Side-Chain Swaps in a Nanobody Against a NucA/NucB Domain Protein

The target was a NucA/NucB deoxyribonuclease domain-containing protein from Actinomycetes.

Target sequence: MKYPETAQHVEEAQSGISWRGEERREQQQPSDLTIDRDGASENRKQSLHGIPTRGAEKLDRDEYPPAMFEEGGLGASVKYIDRSDNRGAGSSMKGQLTGLDNGEHVTVVTG

Starting nanobody, numbered sequentially along the chain: QVQLQESGGGLVQPGGSLRLSCAASGSIFSEYDYGWYRQPPGKQREWVATIFEGGLELYADSVKGRFAISRDNAKNTVYLQMNDLKPEDTAVYYCNAENGDGKSWGQGTQVTVSS

Predicted starting complex, target first:
Amino acid sequence: MKYPETAQHVEEAQSGISWRGEERREQQQPSDLTIDRDGASENRKQSLHGIPTRGAEKLDRDEYPPAMFEEGGLGASVKYIDRSDNRGAGSSMKGQLTGLDNGEHVTVVTG
Amino acid sequence: QVQLQESGGGLVQPGGSLRLSCAASGSIFSEYDYGWYRQPPGKQREWVATIFEGGLELYADSVKGRFAISRDNAKNTVYLQMNDLKPEDTAVYYCNAENGDGKSWGQGTQVTVSS
Repeated sequence: MKYPETAQHVEEAQSGISWRGEERREQQQPSDLTIDRDGASENRKQSLHGIPTRGAEKLDRDEYPPAMFEEGGLGASVKYIDRSDNRGAGSSMKGQLTGLDNGEHVTVVTG
Repeated sequence: QVQLQESGGGLVQPGGSLRLSCAASGSIFSEYDYGWYRQPPGKQREWVATIFEGGLELYADSVKGRFAISRDNAKNTVYLQMNDLKPEDTAVYYCNAENGDGKSWGQGTQVTVSS
């Protein structure tokens, strides 16, 4: 399965299981998202604040909702997942959504 | 290089349904993420839906709740189930495959929604 940790994180977050690194929290994240690439840097700053990197362990801090969406940032779920899983899923999503502008809507569904 | 062949297009009345198929060959099916795009008459190609190998599905607002993307790894095939079709859904529908090295496109299948 390609990107299993990313898929699991989304499923958890949409079902009410959010993360702050290794700490589990009861908080549901939305499935209907709005593109806001201009806000992405601020979203990442807010979501990742206080969560250390773990690059030596080849882990990335995965965000759901992703920072490129209006619904990301403060309050988003941030989970450590395998670096190659996180970067592969992120690259594929960006490639598929290249033609959408800020303000356009995307619905994320877990299979 | 993955090769993609769409099928299942046709003429349908508003409110009707069609199921598009995208058969993939020439490469390992499970190494790709797949999308459906459409090009309405006189307009640019627009994104419709994406399915990742891991099972995540993304939908454009214009089709959510009406269209469903799926994949059958045993048949190396991606589907787009289109329900409650509207005249504005008229387009050539293209299948797309992506694996980080580049994108592959099918030749397209025509969908026409008209009374």

All structures, and all verdicts on whether binding rose, fell or held steady, were computed rather than measured.

In the first round, should the nanobody take phenylalanine in place of Tyr32 and aspartate in place of Gly54, it was predicted to hold the target far more weakly. Tyr32, in CDR1, had only grazed the target's Lys2, while Gly54, in CDR2, had shared a backbone hydrogen bond with it. The variant had no reliable placement on the target, and neither swap could be blamed alone. The starting design remained the baseline.

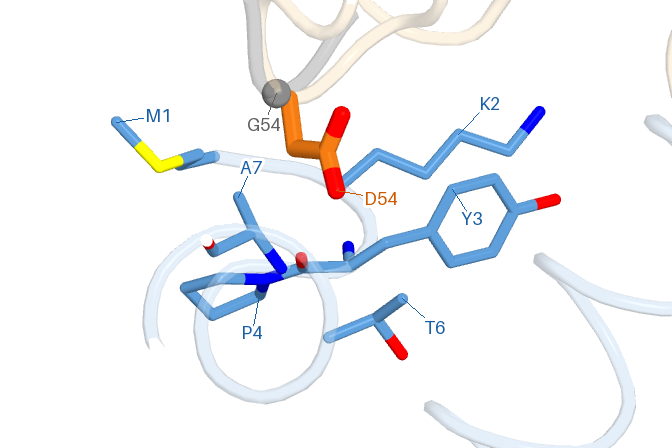
Aspartate in place of Gly54, overlaid on the earlier pose near the target's Met1, Lys2 and Tyr3, with old side chains gray, new ones orange and target residues blue. The close-ups each come from a single predicted structure, whose polar contacts are dashed; the text follows the consensus of the predictions, so the two can differ.

Predicted affinity for the variant with glutamate in place of Leu56 went down sharply, and no convincing complex emerged. This CDR2 leucine had lain against the target's Ala7, Val10 and Thr110. Such a largely nonpolar patch probably could not repay the cost of stripping water from a carboxylate, and Leu56 was retained.

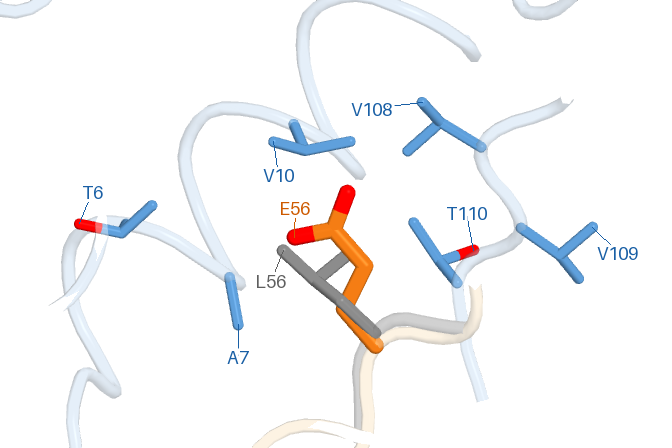
Glutamate in place of Leu56, overlaid on the earlier pose beside the target's Ala7, Val10 and Thr110.

With tyrosine in place of Phe52, isoleucine in place of Leu56 and phenylalanine in place of Leu58, the modelled interface was far worse than the baseline's. Phe52 had rested on the target's Ser92 and Met93, and Leu58 on its Met93, Leu97, Val106 and Val108. The new residues were still largely hydrophobic, yet the model could not settle on a pose, suggesting that shape mattered somewhere among these CDR2 positions. The set was dropped.

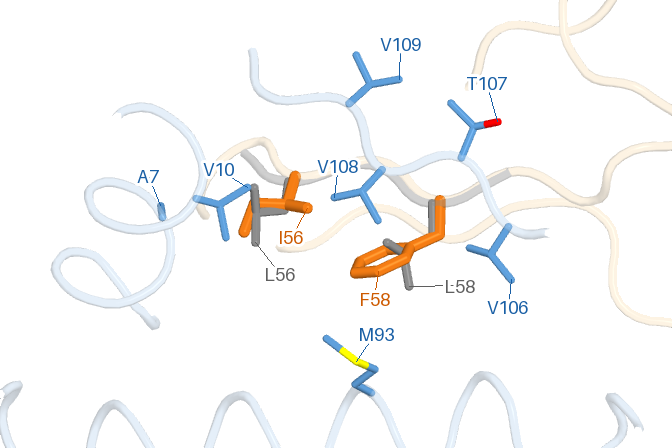
Isoleucine in place of Leu56 and phenylalanine in place of Leu58, near the target's Val10, Met93 and Val108.

Methionine in place of Phe52, lysine in place of Leu56 and isoleucine in place of Leu58 together strongly disfavored predicted binding. Again no dependable pose was found. A charge at the nonpolar site of position 56 was a plausible cause, though the other swaps might have contributed. The baseline stood.

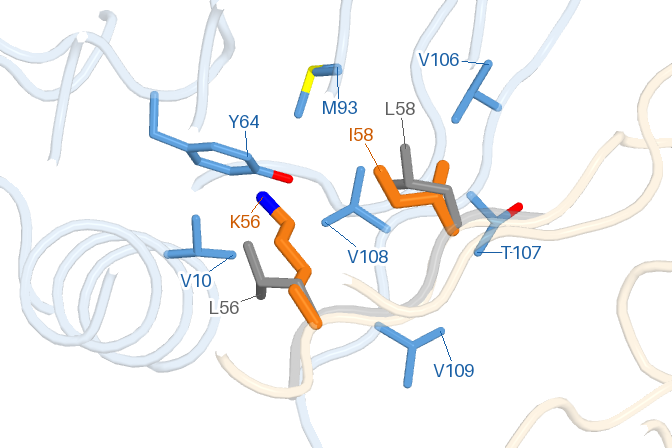
Lysine in place of Leu56 and isoleucine in place of Leu58, overlaid on the earlier pose near the target's Val10, Met93 and Val108.

One would have expected the variant with serine in place of Gly54 and glutamine in place of Glu57 to bind more tightly than the baseline. Ser54 leaned on the target's Met1, giving up the glycine's backbone bond to Lys2, while Gln57 preserved both the backbone bond and the packing with the target's Val109. Nearby, Leu56 shifted from the target's Ala7 to Val108, and Gly55 lost its bond to the target's Gly111. These trades did not reveal which swap helped. Both entered the baseline.

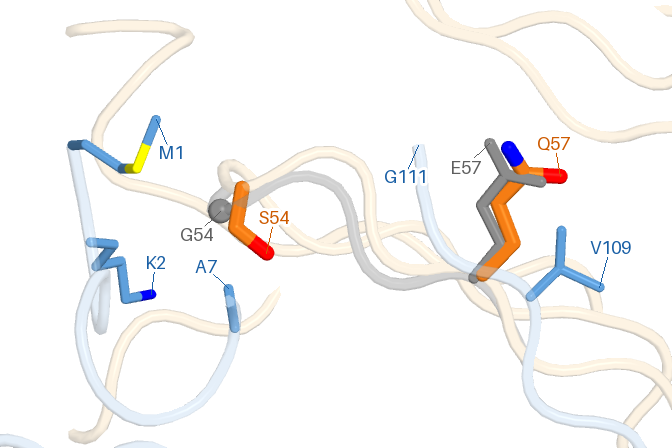
Serine in place of Gly54 and glutamine in place of Glu57, with the target's Met1, Lys2 and Val109.

Should aspartate be adopted in place of Glu53 and tyrosine in place of Lys103, the model indicated, the target would be held more weakly. The shorter acid still bonded to the backbone of the target's Lys2 but no longer reached Met1. In CDR3, the tyrosine merely brushed the target's Gly95, whose backbone had accepted a hydrogen bond from the lysine. Either loss might have been responsible, and neither swap was kept.

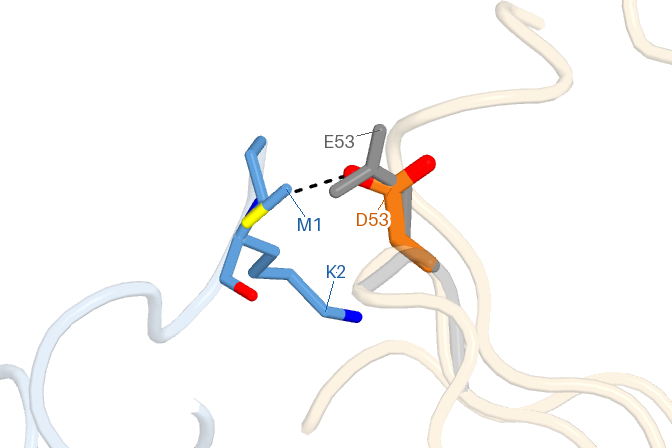
Aspartate in place of Glu53, beside the target's Met1 and Lys2.

Predicted affinity with methionine in place of Phe52, this time alone, stayed about the same. Methionine covered the target's Ser92 and Met93 as the ring had, so aromaticity appeared dispensable. Among other shifts, the salt bridge to the target's Lys2 passed from the nanobody's Asp33 to its Glu53. Phe52 stayed in the baseline.

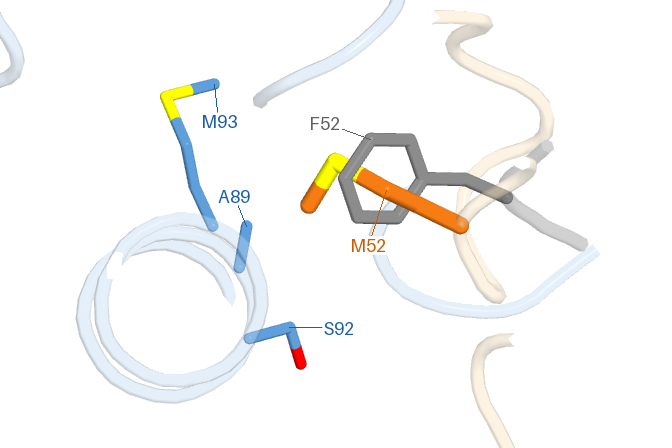
Methionine in place of Phe52, with the target's Ala89, Ser92 and Met93.

For threonine in place of Tyr59, the computed interface was much poorer than the baseline's, with no trustworthy pose. This CDR2 tyrosine had paired its backbone with the target's Thr107 and packed against Val109. Threonine has the same backbone groups, so the loss pointed to a role for the tyrosine side chain, which was retained.

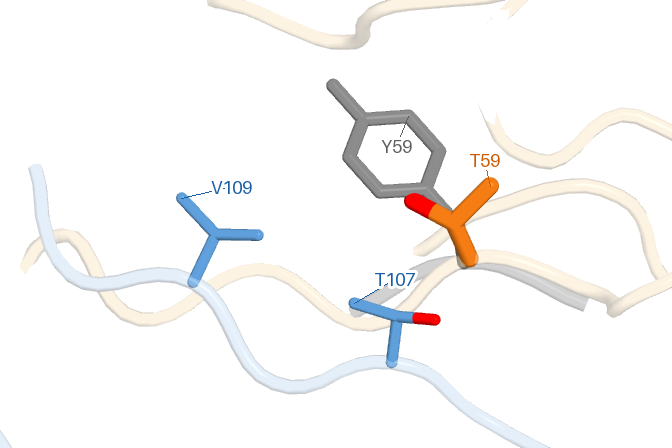
Threonine in place of Tyr59, near the target's Thr107 and Val109.

Serine in place of Gly55 and lysine in place of Tyr59, within CDR2, heavily disfavored binding in the prediction. The contacts did not explain it: Ser55 skimmed the target's last three residues as glycine had, and Lys59 still met the target's Thr107 and Val109. The aromatic ring or the glycine's backbone freedom may have been missed. The pair was discarded.

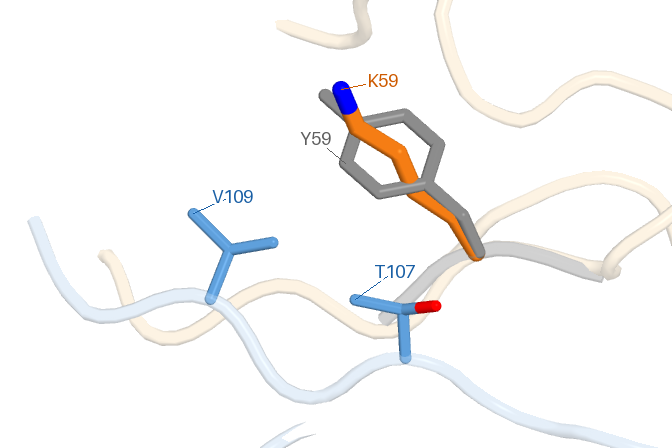
Lysine in place of Tyr59, with the target's Thr107 and Val109.

Given leucine in place of Gln57, glutamine in place of Leu58 and tryptophan in place of Asn99, the nanobody was expected to bind far more weakly. It could not be placed with confidence. Asn99, in CDR3, had made no lasting contact, whereas Leu58 had occupied a hydrophobic patch that a polar amide would probably suit poorly. That suspicion was not tested separately, and the baseline was unchanged.

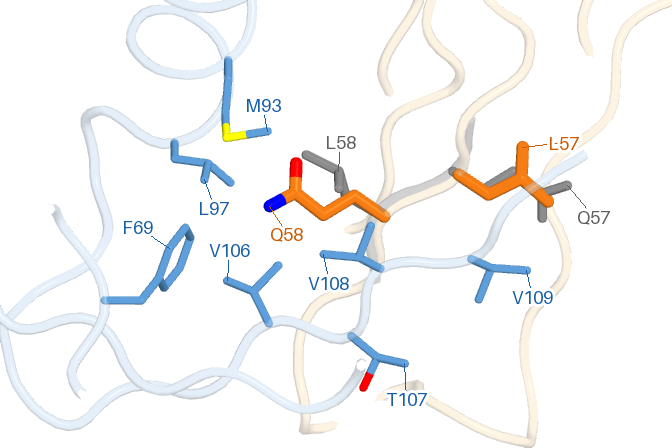
Leucine in place of Gln57 and glutamine in place of Leu58, overlaid on the earlier pose near the target's Met93, Leu97 and Val109.

Should the same positions instead carry methionine in place of both Gln57 and Leu58, and phenylalanine in place of Asn99, the target was predicted to be held about equally tightly. Met57 maintained the contacts with the target's Val109, Met58 reached all four of the leucine's partners, and Phe99 found no steady partner. A flexible, nonpolar side chain thus seemed acceptable at position 58. The variant was not carried forward.

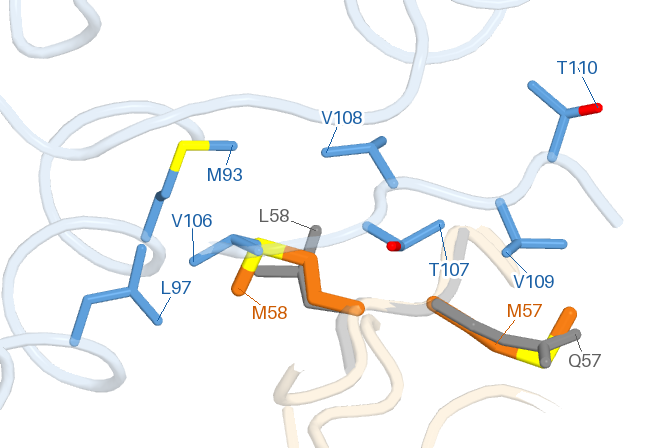
Methionines in place of Gln57 and Leu58, beside the target's Met93, Leu97, Val106 and Val109.

Predicted affinity for the variant with leucine in place of Glu98 went up. The CDR3 glutamate had hydrogen-bonded to the target's Gln96, whereas leucine lay along the target's helix at Ser92, Gly95 and Gln96. Glycine leaves a helix face open, and covering it with a nonpolar group was probably worth more than the lost bond. Leu98 joined the baseline.

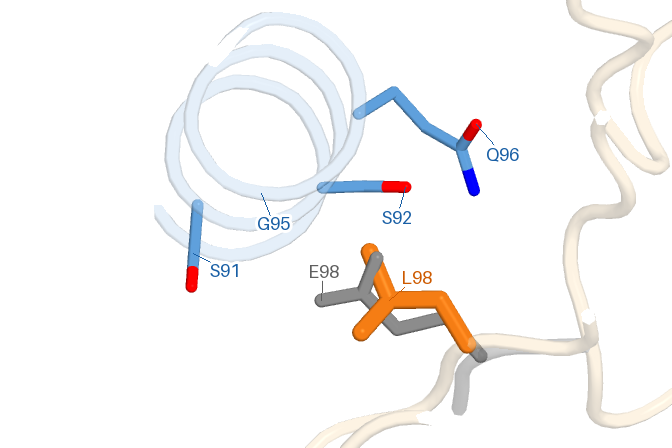
Leucine in place of Glu98, with the target's Ser92, Gly95 and Gln96.

With threonine in place of Asp33, proline in place of Glu53 and methionine in place of Leu58, the predicted interface was better than the baseline's. Thr33, in CDR1, gave up the salt bridge to the target's Lys2 but kept a hydrogen bond to Ser92 and added packing on Gln96. Pro53 rested against the target's Lys2 and Tyr3 without the glutamate's hydrogen bond, while Ser54 gained a backbone bond to that lysine. Met58 held the target's Met93, Leu97 and Val106, though not Val108. Packing may have outweighed charge pairing, but no single swap could be credited. All three were carried forward.

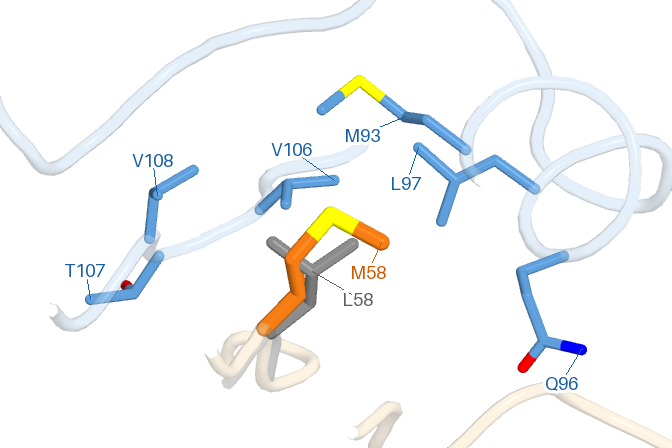
Methionine in place of Leu58, among the target's Met93, Leu97, Val106 and Val108.

Aspartate in place of Glu31, in CDR1, had an essentially neutral influence on predicted binding. Both acids lay against the target's Lys2, so side-chain length seemed to matter little there. Glu31 remained.

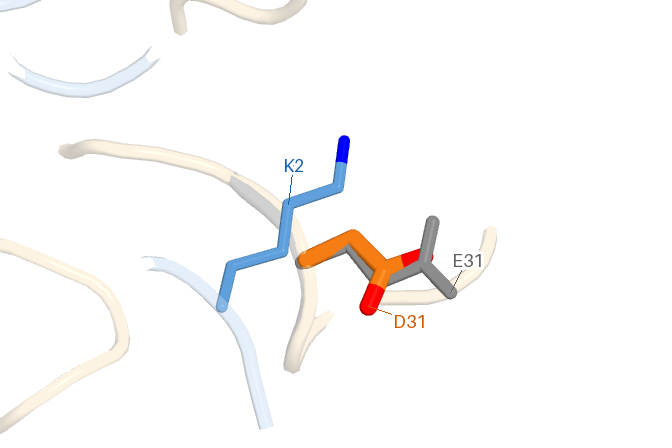
Aspartate in place of Glu31, next to the target's Lys2.

One would have expected the variant with phenylalanine in place of Leu98 to bind about as tightly as the baseline. The ring covered the target's Ser92 and Gly95 and extended to Ser91. Leucine apparently supplied enough nonpolar cover already, and it was kept.

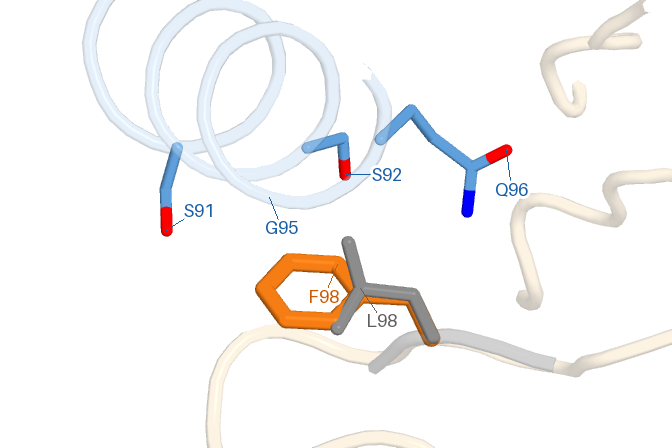
Phenylalanine in place of Leu98, with the target's Ser91, Ser92 and Gly95.

Should leucine be adopted in place of Gly35, proline in place of Thr50 and methionine in place of Phe52, the target was expected to be held more weakly. Leu35 and Met52 both packed against the target's Gln96, the methionine having left Ser92 and Met93. Pro50 could not reproduce the threonine's hydrogen bond to that glutamine. The nanobody's Tyr37 also lost its bond to the Gln96 backbone, and its Thr33 moved from the target's Ser92 to Gly90. Disruption around Gln96 was a likely cause, and the set was dropped.

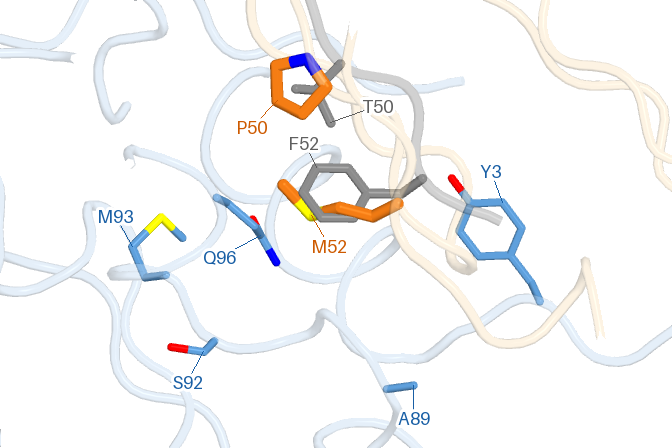
Proline in place of Thr50 and methionine in place of Phe52, near the target's Ser92, Met93 and Gln96.

Predicted affinity with threonine in place of Gly35 fell steeply. The CDR1 glycine had scarcely met the target's Gln96, whereas threonine packed against it and hydrogen-bonded to it. The nanobody's Thr33 and Tyr37 gained bonds to the same glutamine, but Thr50 lost its own. As with leucine, a side chain at position 35 may have crowded Gln96 out of its preferred arrangement, despite adding contacts. Gly35 was retained.

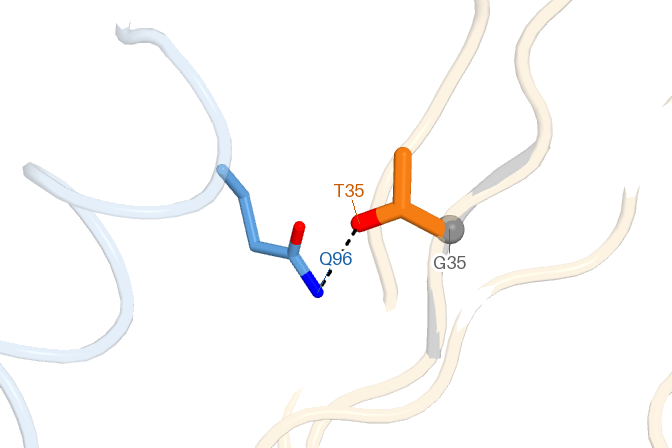
Threonine in place of Gly35, beside the target's Gln96.

The best design was therefore the last baseline, which carried Thr33, Pro53, Ser54, Gln57, Met58 and Leu98. It had a confidently modelled interface and was predicted to bind far better than the starting nanobody.

Final sequence: QVQLQESGGGLVQPGGSLRLSCAASGSIFSEYTYGWYRQPPGKQREWVATIFPSGLQMYADSVKGRFAISRDNAKNTVYLQMNDLKPEDTAVYYCNALNGDGKSWGQGTQVTVSS

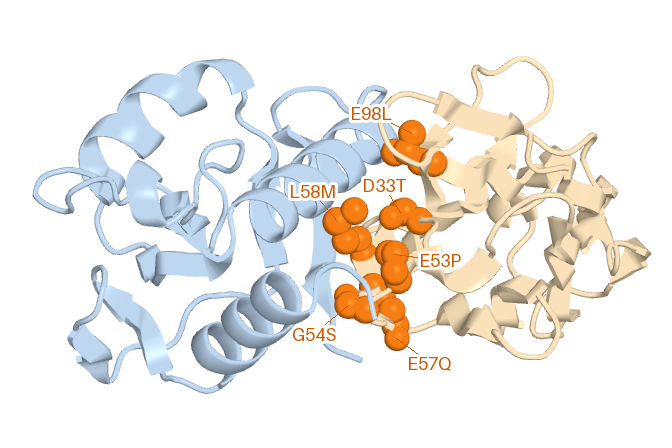
The final complex, with the target pale blue, the nanobody pale orange and the side chains that differ from the start as orange spheres.

The predictions favored a binder that paired the backbone of positions 57 and 59 with the target's strand at Val109 and Thr107, with tyrosine at 59 and nonpolar side chains nearby. These were leucine at 56 against the target's Val10, Val108 and Thr110, leucine or methionine at 58 against its Met93, Leu97 and Val106, and phenylalanine or methionine at 52 against its Ser92 and Met93. Framework Trp47 also covered this hydrophobic surface throughout the accepted designs' progression from start to finish.

Along the target's helix, the predictions favored leucine or phenylalanine at binder position 98 over Gly95, and an undisturbed setting for Gln96, with hydrogen bonds from the binder's Tyr37, Thr50 and Asn96 and room left by its Gly35. The best design met the target's N-terminus with Pro53 and Ser54 and needed no salt bridge to Lys2. The changes to avoid were a charge at 56, replacement of Tyr59 and added bulk at 35, and, less certainly, a polar side chain at 58.